# Side-chain substitutions in a minibinder against a DUF1496 protein

Our starting design was an 87-residue minibinder, modelled with its strands and adjoining loops set against the strands and loops of a DUF1496 domain-containing protein from Pseudomonadota.

The target sequence: MIRGLLLVAAMGGATASDDAKDLAKALAGRTPGKPETCVSPSRVGAPQVIGDHTLLYRDGGRIWRNDLPDGCPGLDDDAIVVTEVYGGQLCRNDQFYTLERTGSTIPGPRCRLGSFVPWDKPR

The starting binder: VSADDYSAQFITANDGQPYLLVDAPAGMVLFDLARGTGRAIDQPSPRLDDERHAEAVARRELRRRGVRPLLRRALRAIRRFFRRLRQ

Modelled complex:
Amino acid sequence: MIRGLLLVAAMGGATASDDAKDLAKALAGRTPGKPETCVSPSRVGAPQVIGDHTLLYRDGGRIWRNDLPDGCPGLDDDAIVVTEVYGGQLCRNDQFYTLERTGSTIPGPRCRLGSFVPWDKPR
Amino acid sequence: VSADDYSAQFITANDGQPYLLVDAPAGMVLFDLARGTGRAIDQPSPRLDDERHAEAVARRELRRRGVRPLLRRALRAIRRFFRRLRQ
């Protein structure tokens, strides 16, 4: 009787591994600081998207890392991130949604921001 | 209808492509500023003064973001979009 071939299932981690590499590259040489609730939208631009769980906002020499507590279905590096800002600050639990660059005219679901962790280079 | 009912947001995608989202009472329009095209989100209803308000908020937003060289592209895209809606 021939024993069946042990099939090692490919983990779906190829996408997660690529996101981890992209995140590590973006934050290379930086260390995390104390999380903040809000940042100034006038100082930061549009976020850089890393996978479906992380947004990076540049603020001069600082990068604000925002991990999405619930993730965001449909978020990817091709998405257009539309952030709804009220009261002049961009804060934890503020909502955003995504738009496709072409095709669908339907916005993605609302997703919420987490806290902003500053990542700075050492002096 | 007041100009305060309109807003615009300049957005750069990961690859650097520039977009302008105009939020109007009748709906939203996403403008691809590199291609000069507009795409309705949720089917806006055109009004006589929507185009002028969209242009005004585009000017304000692009000035605020320091990307005024894109203004001519934005105005052409806005005018093209509303002209097509009136046909």

Nothing was measured at the bench; all structures and binding outcomes were computed.

The binder's Ile11, Tyr19, Leu21 and Leu30 covered a hydrophobic patch formed by target Ile80, Val82 and Leu99. Around it, binder Gln9 and Asn14 hydrogen-bonded to the backbone of target Thr83 and Val49, respectively, and binder Asp15 formed a salt bridge with target Arg101. Binder Arg39 engaged the backbone of the loop carrying that arginine, while binder Ile41 rested on target Thr105 and Pro107.

In each round, a script made substitutions in the best design so far, which we will call the parent sequence.

## Round 1: N14E, M28W and R39Q

For N14E, M28W and R39Q, the prediction was much weaker binding than the parent's. Binder Asn14 had rested against target Asp77, where a glutamate might be repelled. Binder Arg39 had hydrogen-bonded to the backbone of target Glu100, Arg101 and Ser104, a span glutamine would struggle to cover. The variant could not be placed reliably, so both explanations remained inferences.

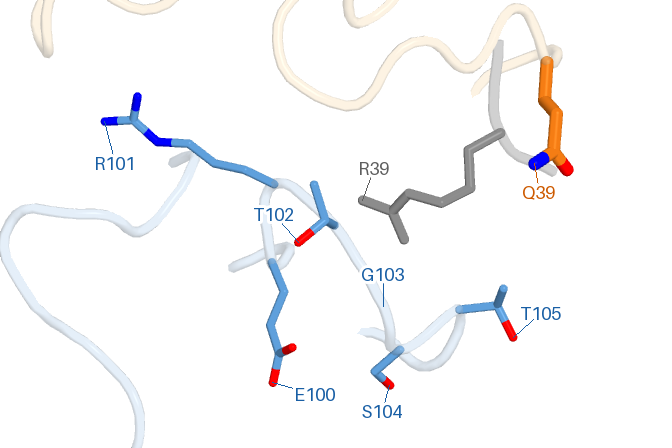
R39Q is overlaid on the earlier pose beside target Glu100 to Thr105, with the old side chain gray, the new one orange and target residues blue. Only one of the repeated predictions is pictured each time, with dashes for its possible hydrogen bonds; the discussion ignores those that don't recur across predictions.

## Round 2: N14L, D15A and R64Q

Within the binder, N14L, D15A and R64Q sharply decreased predicted affinity. No dependable complex emerged. Leucine lacks the polar amide of binder Asn14, and alanine cannot replace the salt bridge from binder Asp15 to target Arg101. Either loss seemed a likelier cause than changing binder Arg64, which had only grazed target Ser42.

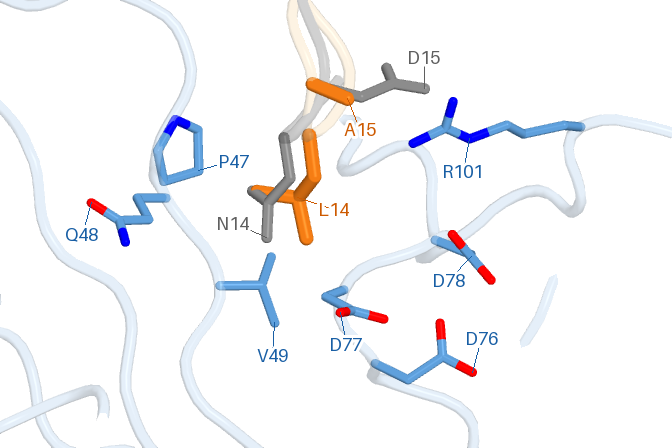
N14L and D15A are overlaid on the earlier pose near target Val49, Asp77 and Arg101.

## Round 3: L21Y, M28R and R64E

L21Y, M28R and R64E, placed in the parent sequence, shifted predicted binding favorably. On the binder's second strand, Tyr21 kept leucine's packing against target Val82 and added a hydrogen bond to target Tyr97. A ring tipped with a hydroxyl suits a hydrophobic patch with a polar rim. On the third strand, binder Arg28 also hydrogen-bonded to target Tyr97, which methionine had merely brushed.

In the binder's helix, Glu64 made no lasting contact, but neighbouring Arg65 gained a hydrogen bond to the backbone of target Pro41. The credit could not be divided among the substitutions, and all three were carried forward.

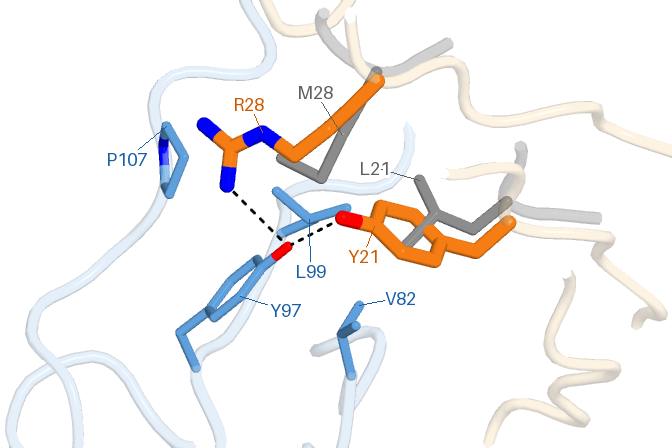
L21Y and M28R appear with target Val82, Tyr97, Leu99 and Pro107.

## Round 4: D15K and Y21F

With D15K and Y21F, computed affinity was greatly diminished versus the new parent. Lysine put a positive charge where binder Asp15 had paired with target Arg101, and phenylalanine removed the hydroxyl that could bond to target Tyr97. Either might explain why the variant found no convincing position.

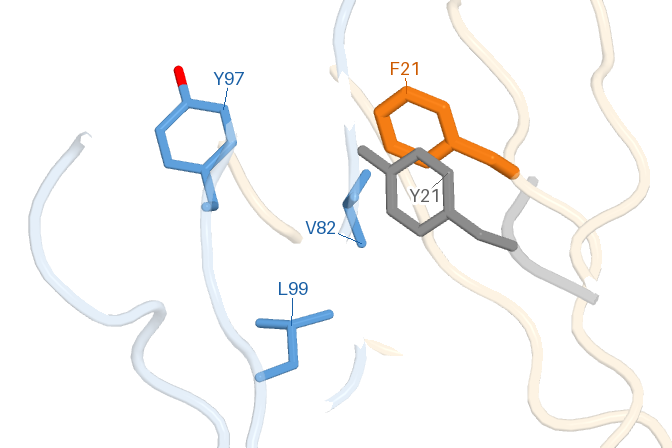
Y21F is shown beside target Val82, Tyr97 and Leu99.

## Round 5: D23T and D49L

For the D23T and D49L variant, predicted affinity improved. Neither position, one on the second strand and one in a loop, held a steady target contact before or after.

The differences lay elsewhere. Binder Tyr21 gained packing against target Leu99, and binder Asp42 formed a backbone-to-backbone hydrogen bond with target Thr105. Binder Arg39 gave up its packing on that threonine but gained a bond to the backbone of target Gly103. The contacts did not reveal how removing the aspartates brought this about. This variant became the parent sequence.

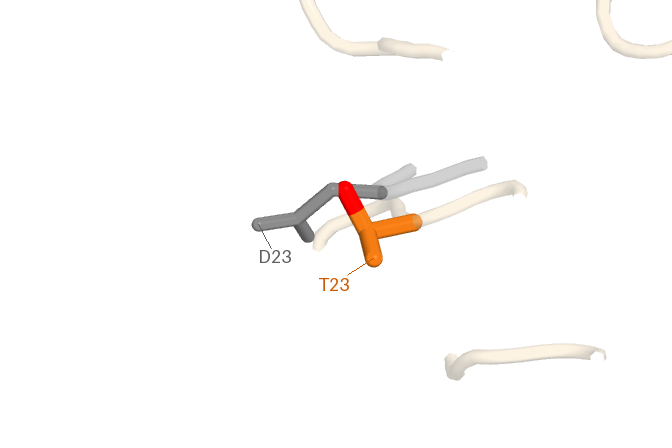
D23T is shown with no target residue near enough to draw.

## Round 6: Y21F and L30V

The prediction for Y21F and L30V was binding far below the parent's, with no trustworthy placement. Binder Leu30, on the third strand, had nestled against target Ile80 and Leu99. The shorter valine may have left a gap there, while phenylalanine again lacked a hydroxyl for target Tyr97.

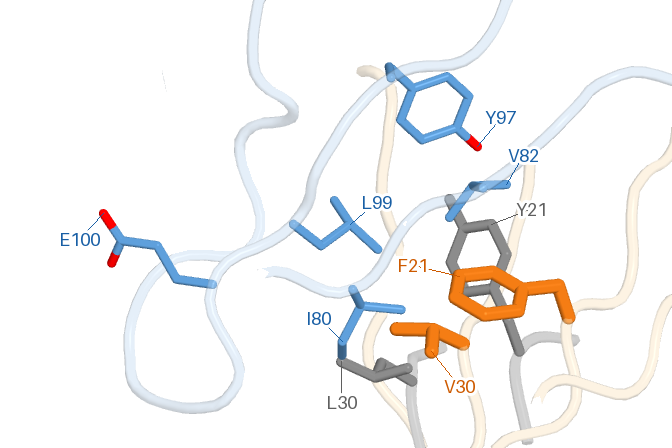
Y21F and L30V appear with target Ile80, Val82, Tyr97 and Leu99.

## Round 7: L30V and R65K

Introducing L30V and R65K greatly decreased the binder's expected affinity and left its position unresolved. A second setback involving valine suggested that reaching target Ile80 and Leu99 mattered. However, lysine might also have lost the bond from binder Arg65 to the backbone of target Pro41.

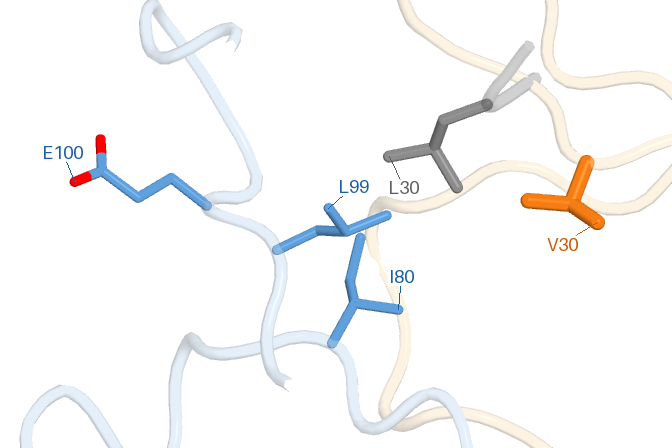
L30V is shown beside target Ile80, Leu99 and Glu100.

## Round 8: Y21L, R28L and D50M

Y21L, R28L and D50M shifted modelled binding very unfavorably. No reliable complex formed, and neither leucine could offer a side-chain hydrogen bond to target Tyr97. Binder Tyr21 had the most to lose, since in this parent Arg28 only skimmed the target and Asp50 made no stable contact.

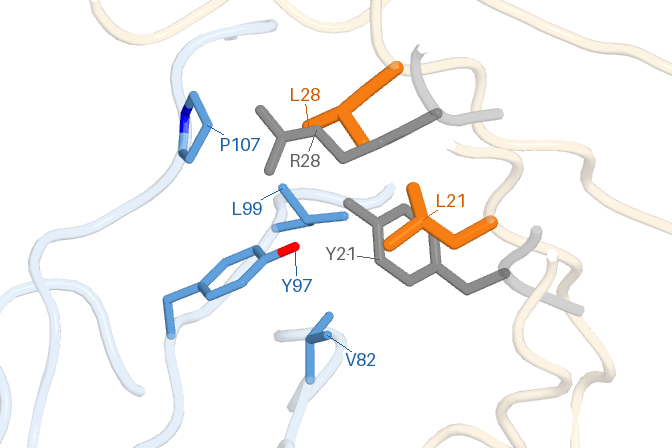
Y21L and R28L appear with target Val82, Tyr97, Leu99 and Pro107.

## Round 9: R39G, I41M and D42L

After R39G, I41M and D42L, predicted affinity was severely diminished. These binder positions had together held the target loop from Glu100 to Pro107. Glycine removed the entire side chain that had bonded to the loop's backbone, a plausible cause, though the uncertain structure could not separate it from the neighbouring changes.

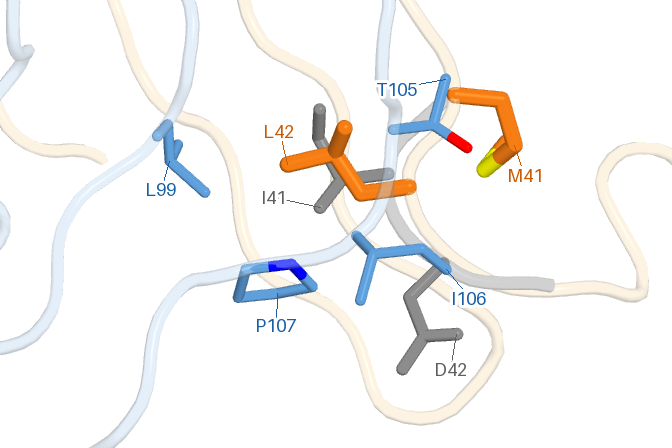
D42L and I41M are overlaid on the earlier pose near target Thr105, Ile106 and Pro107.

## Round 10: Q17R and T37S

For the Q17R and T37S variant, computed affinity held roughly steady. Binder position 17 brushed target Arg101 with either side chain, and binder position 37 had no persistent contact. Both seemed peripheral enough to tolerate these changes, but the parent sequence was kept.

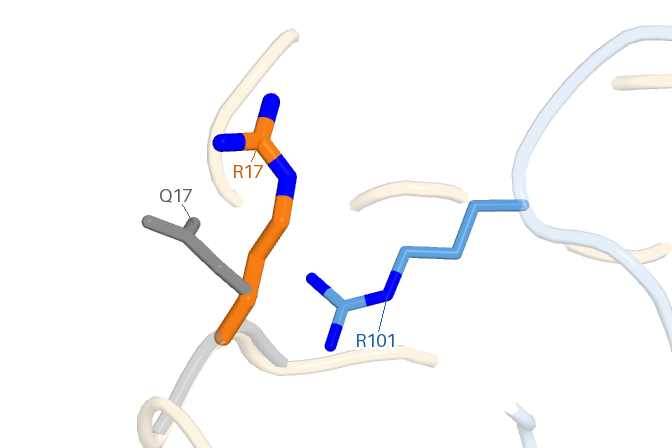
Q17R is shown beside target Arg101.

## Round 11: T12W and A13G

For T12W and A13G, the prediction was greatly weakened binding, with no settled arrangement. On the binder's first strand, Thr12 had lightly touched target Ala46, and Ala13 had grazed target Ala79 and Arg101. Such faint contacts explained little. Perhaps tryptophan crowded the interface, or glycine loosened the strand.

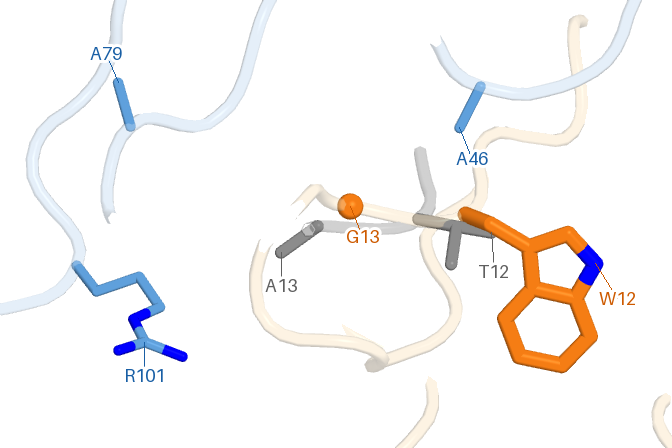
T12W and A13G appear with target Ala46, Ala79 and Arg101.

## Round 12: D15Q and R39N

Within the binder, D15Q and R39N cut predicted affinity steeply. Both replaced charged partners of the same target loop with neutral amides. Glutamine cannot form a salt bridge with target Arg101, and asparagine was probably too short to reproduce arginine's backbone bonds, though no credible complex was available to check.

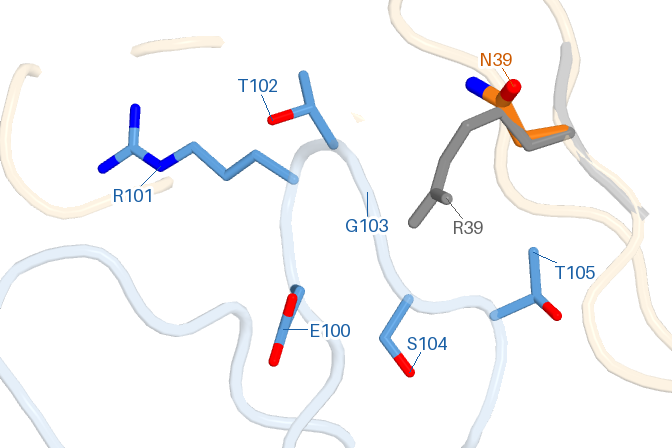
R39N is overlaid on the earlier pose beside target Glu100 to Thr105.

## Round 13: A40L and D42Y

A40L and D42Y, placed in the parent sequence, made expected binding far worse and the placement uncertain. Binder Ala40 had just reached target Thr105, while binder Asp42 had bonded to it and leaned on target Ile106 and Pro107. That bond joined backbone atoms, but bulkier side chains may have prevented the close approach it required.

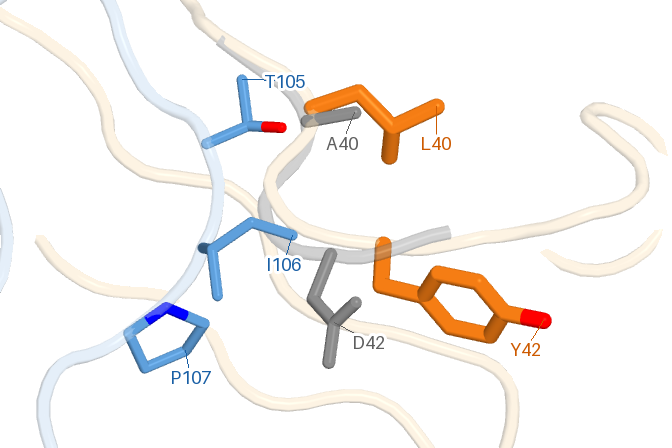
D42Y and A40L are overlaid on the earlier pose near target Thr105, Ile106 and Pro107.

## Round 14: R28A and L30M

With R28A and L30M, modelled affinity fell far below the parent's, and no clear binding mode remained. Methionine is hydrophobic, but its flexible, unbranched chain may have fitted target Ile80 and Leu99 less well than leucine. Binder Arg28 may also have mattered more than its light contacts implied.

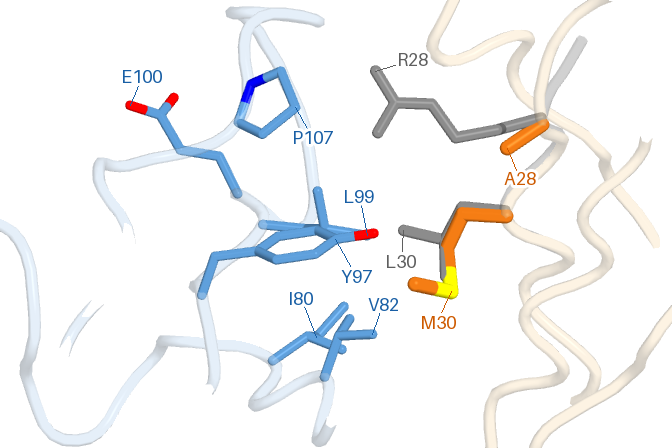
L30M and R28A are overlaid on the earlier pose near target Ile80, Tyr97, Leu99 and Pro107.

## Round 15: A13H, R28K and L30Q

For the A13H, R28K and L30Q variant, predicted affinity declined heavily. Glutamine brought a polar amide to the position facing target Ile80 and Leu99, where burial would be costly, and histidine added bulk near target Ala79 and Arg101. Without a dependable structure, neither could be singled out.

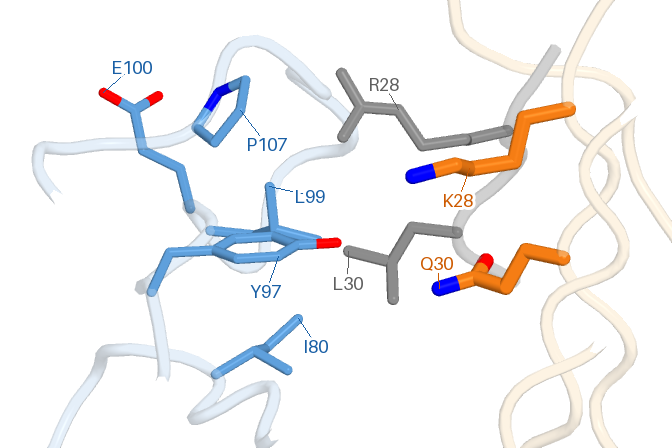
R28K and L30Q appear with target Ile80, Tyr97, Leu99 and Pro107.

## Round 16: Q9M, R39Q and A40L

The computed verdict on Q9M, R39Q and A40L was much weaker binding. Methionine lacks the amide that binder Gln9 had offered the backbone of target Thr83. The other substitutions altered the fourth strand beside the target loop, so the variant, which could not be positioned securely, may have lost separate anchors at once.

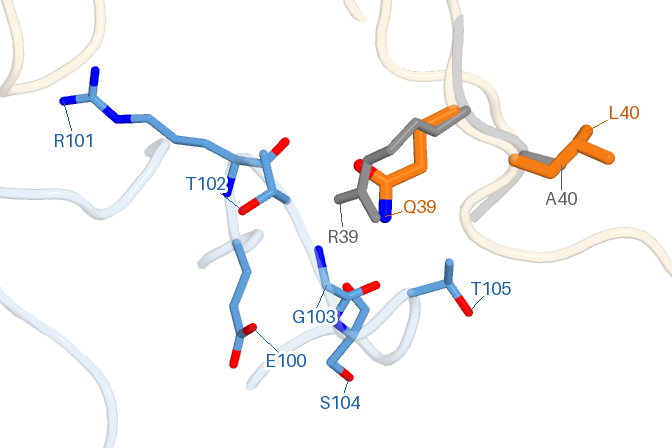
R39Q and A40L are overlaid on the earlier pose beside target Glu100 to Thr105.

## Round 17: Y21L and R39E

Within the binder, Y21L and R39E strongly decreased predicted affinity. Here we could inspect the new contacts. Binder Leu21 still met target Val82, but no longer Leu99 or Tyr97, and binder Ile11 lost its packing on target Val82. Binder Glu39 kept none of arginine's hold on the loop, probably because backbone carbonyls need hydrogen-bond donors and a carboxylate supplies none.

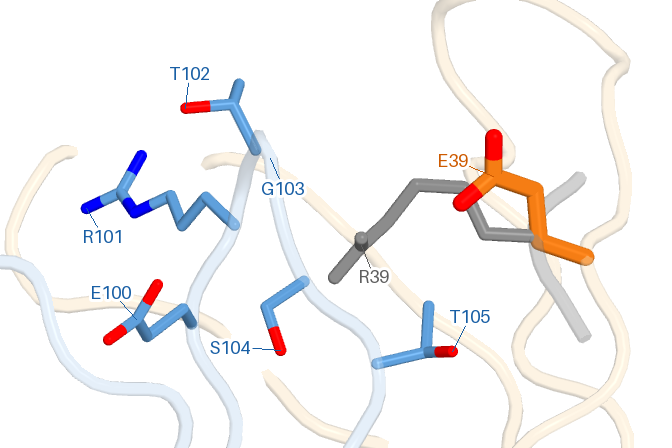
R39E is shown beside target Glu100 to Thr105.

## Round 18: Q9Y, T12I and L30K

Q9Y, T12I and L30K moved expected binding sharply downward, leaving no well-defined complex. Lysine would bring a charge against hydrophobic target Ile80 and Leu99, while tyrosine may have been too large to reproduce the bond from binder Gln9 to target Thr83.

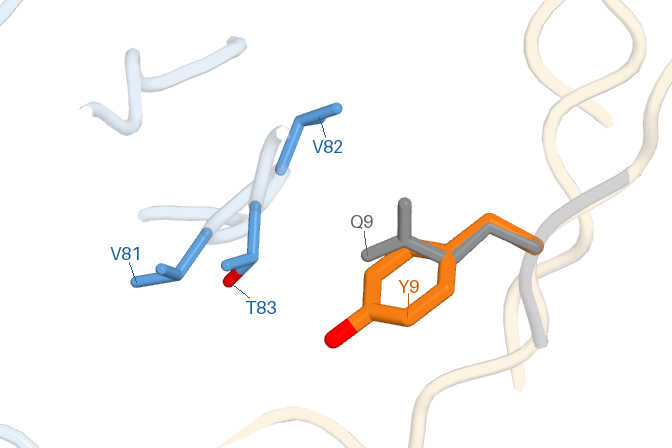
Q9Y is overlaid on the earlier pose near target Val81, Val82 and Thr83.

## Round 19: Y21W and R39Q

With Y21W and R39Q, predicted affinity was much diminished versus the parent, and the binder's position was doubtful. Tryptophan may not have fitted where tyrosine met target Val82, Tyr97 and Leu99. Glutamine again offered the target loop less reach and fewer donors than arginine.

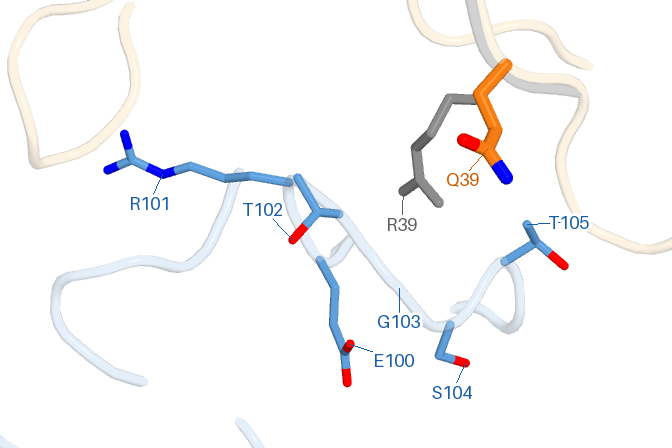
R39Q is overlaid on the earlier pose near target Glu100 to Thr105.

## The design with L21Y, D23T, M28R, D49L and R64E

The best design overall came from round 5. Its predicted binding was far better than the starting design's, and its interface was modelled with confidence.

The final sequence: VSADDYSAQFITANDGQPYLYVTAPAGRVLFDLARGTGRAIDQPSPRLLDERHAEAVARRELRERGVRPLLRRALRAIRRFFRRLRQ

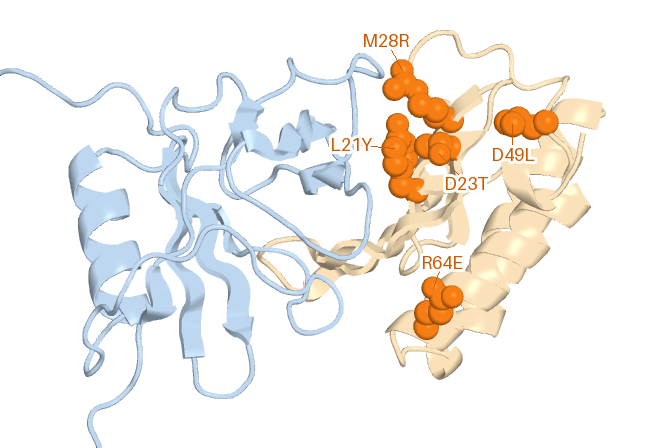
The whole final complex shows the target in pale blue, the binder in pale orange and the side chains that differ from the start as orange spheres.

So what did this target want from a binder? The predictions favored hydrophobic cover over target Ile80, Val82 and Leu99, supplied by binder Ile11, Tyr19, Tyr21 and Leu30. Tyrosine at binder position 21 combined that packing with a hydrogen bond to target Tyr97.

Along the target loop, they favored a long hydrogen-bond donor at binder Arg39, an acid at binder Asp15 opposite target Arg101, and a close fit from binder Ile41 and Asp42. Polar side chains at binder Gln9, Asn14 and Arg65 completed the interface at the backbone of target Thr83, Val49 and Pro41.

The predictions disfavored variants that shortened Arg39 or reversed its charge, removed the acid at Asp15, replaced Tyr21 or Leu30, or added bulk at binder positions 40 and 42. Because substitutions always came in groups, each of these preferences remained an inference from recurring outcomes and modelled contacts.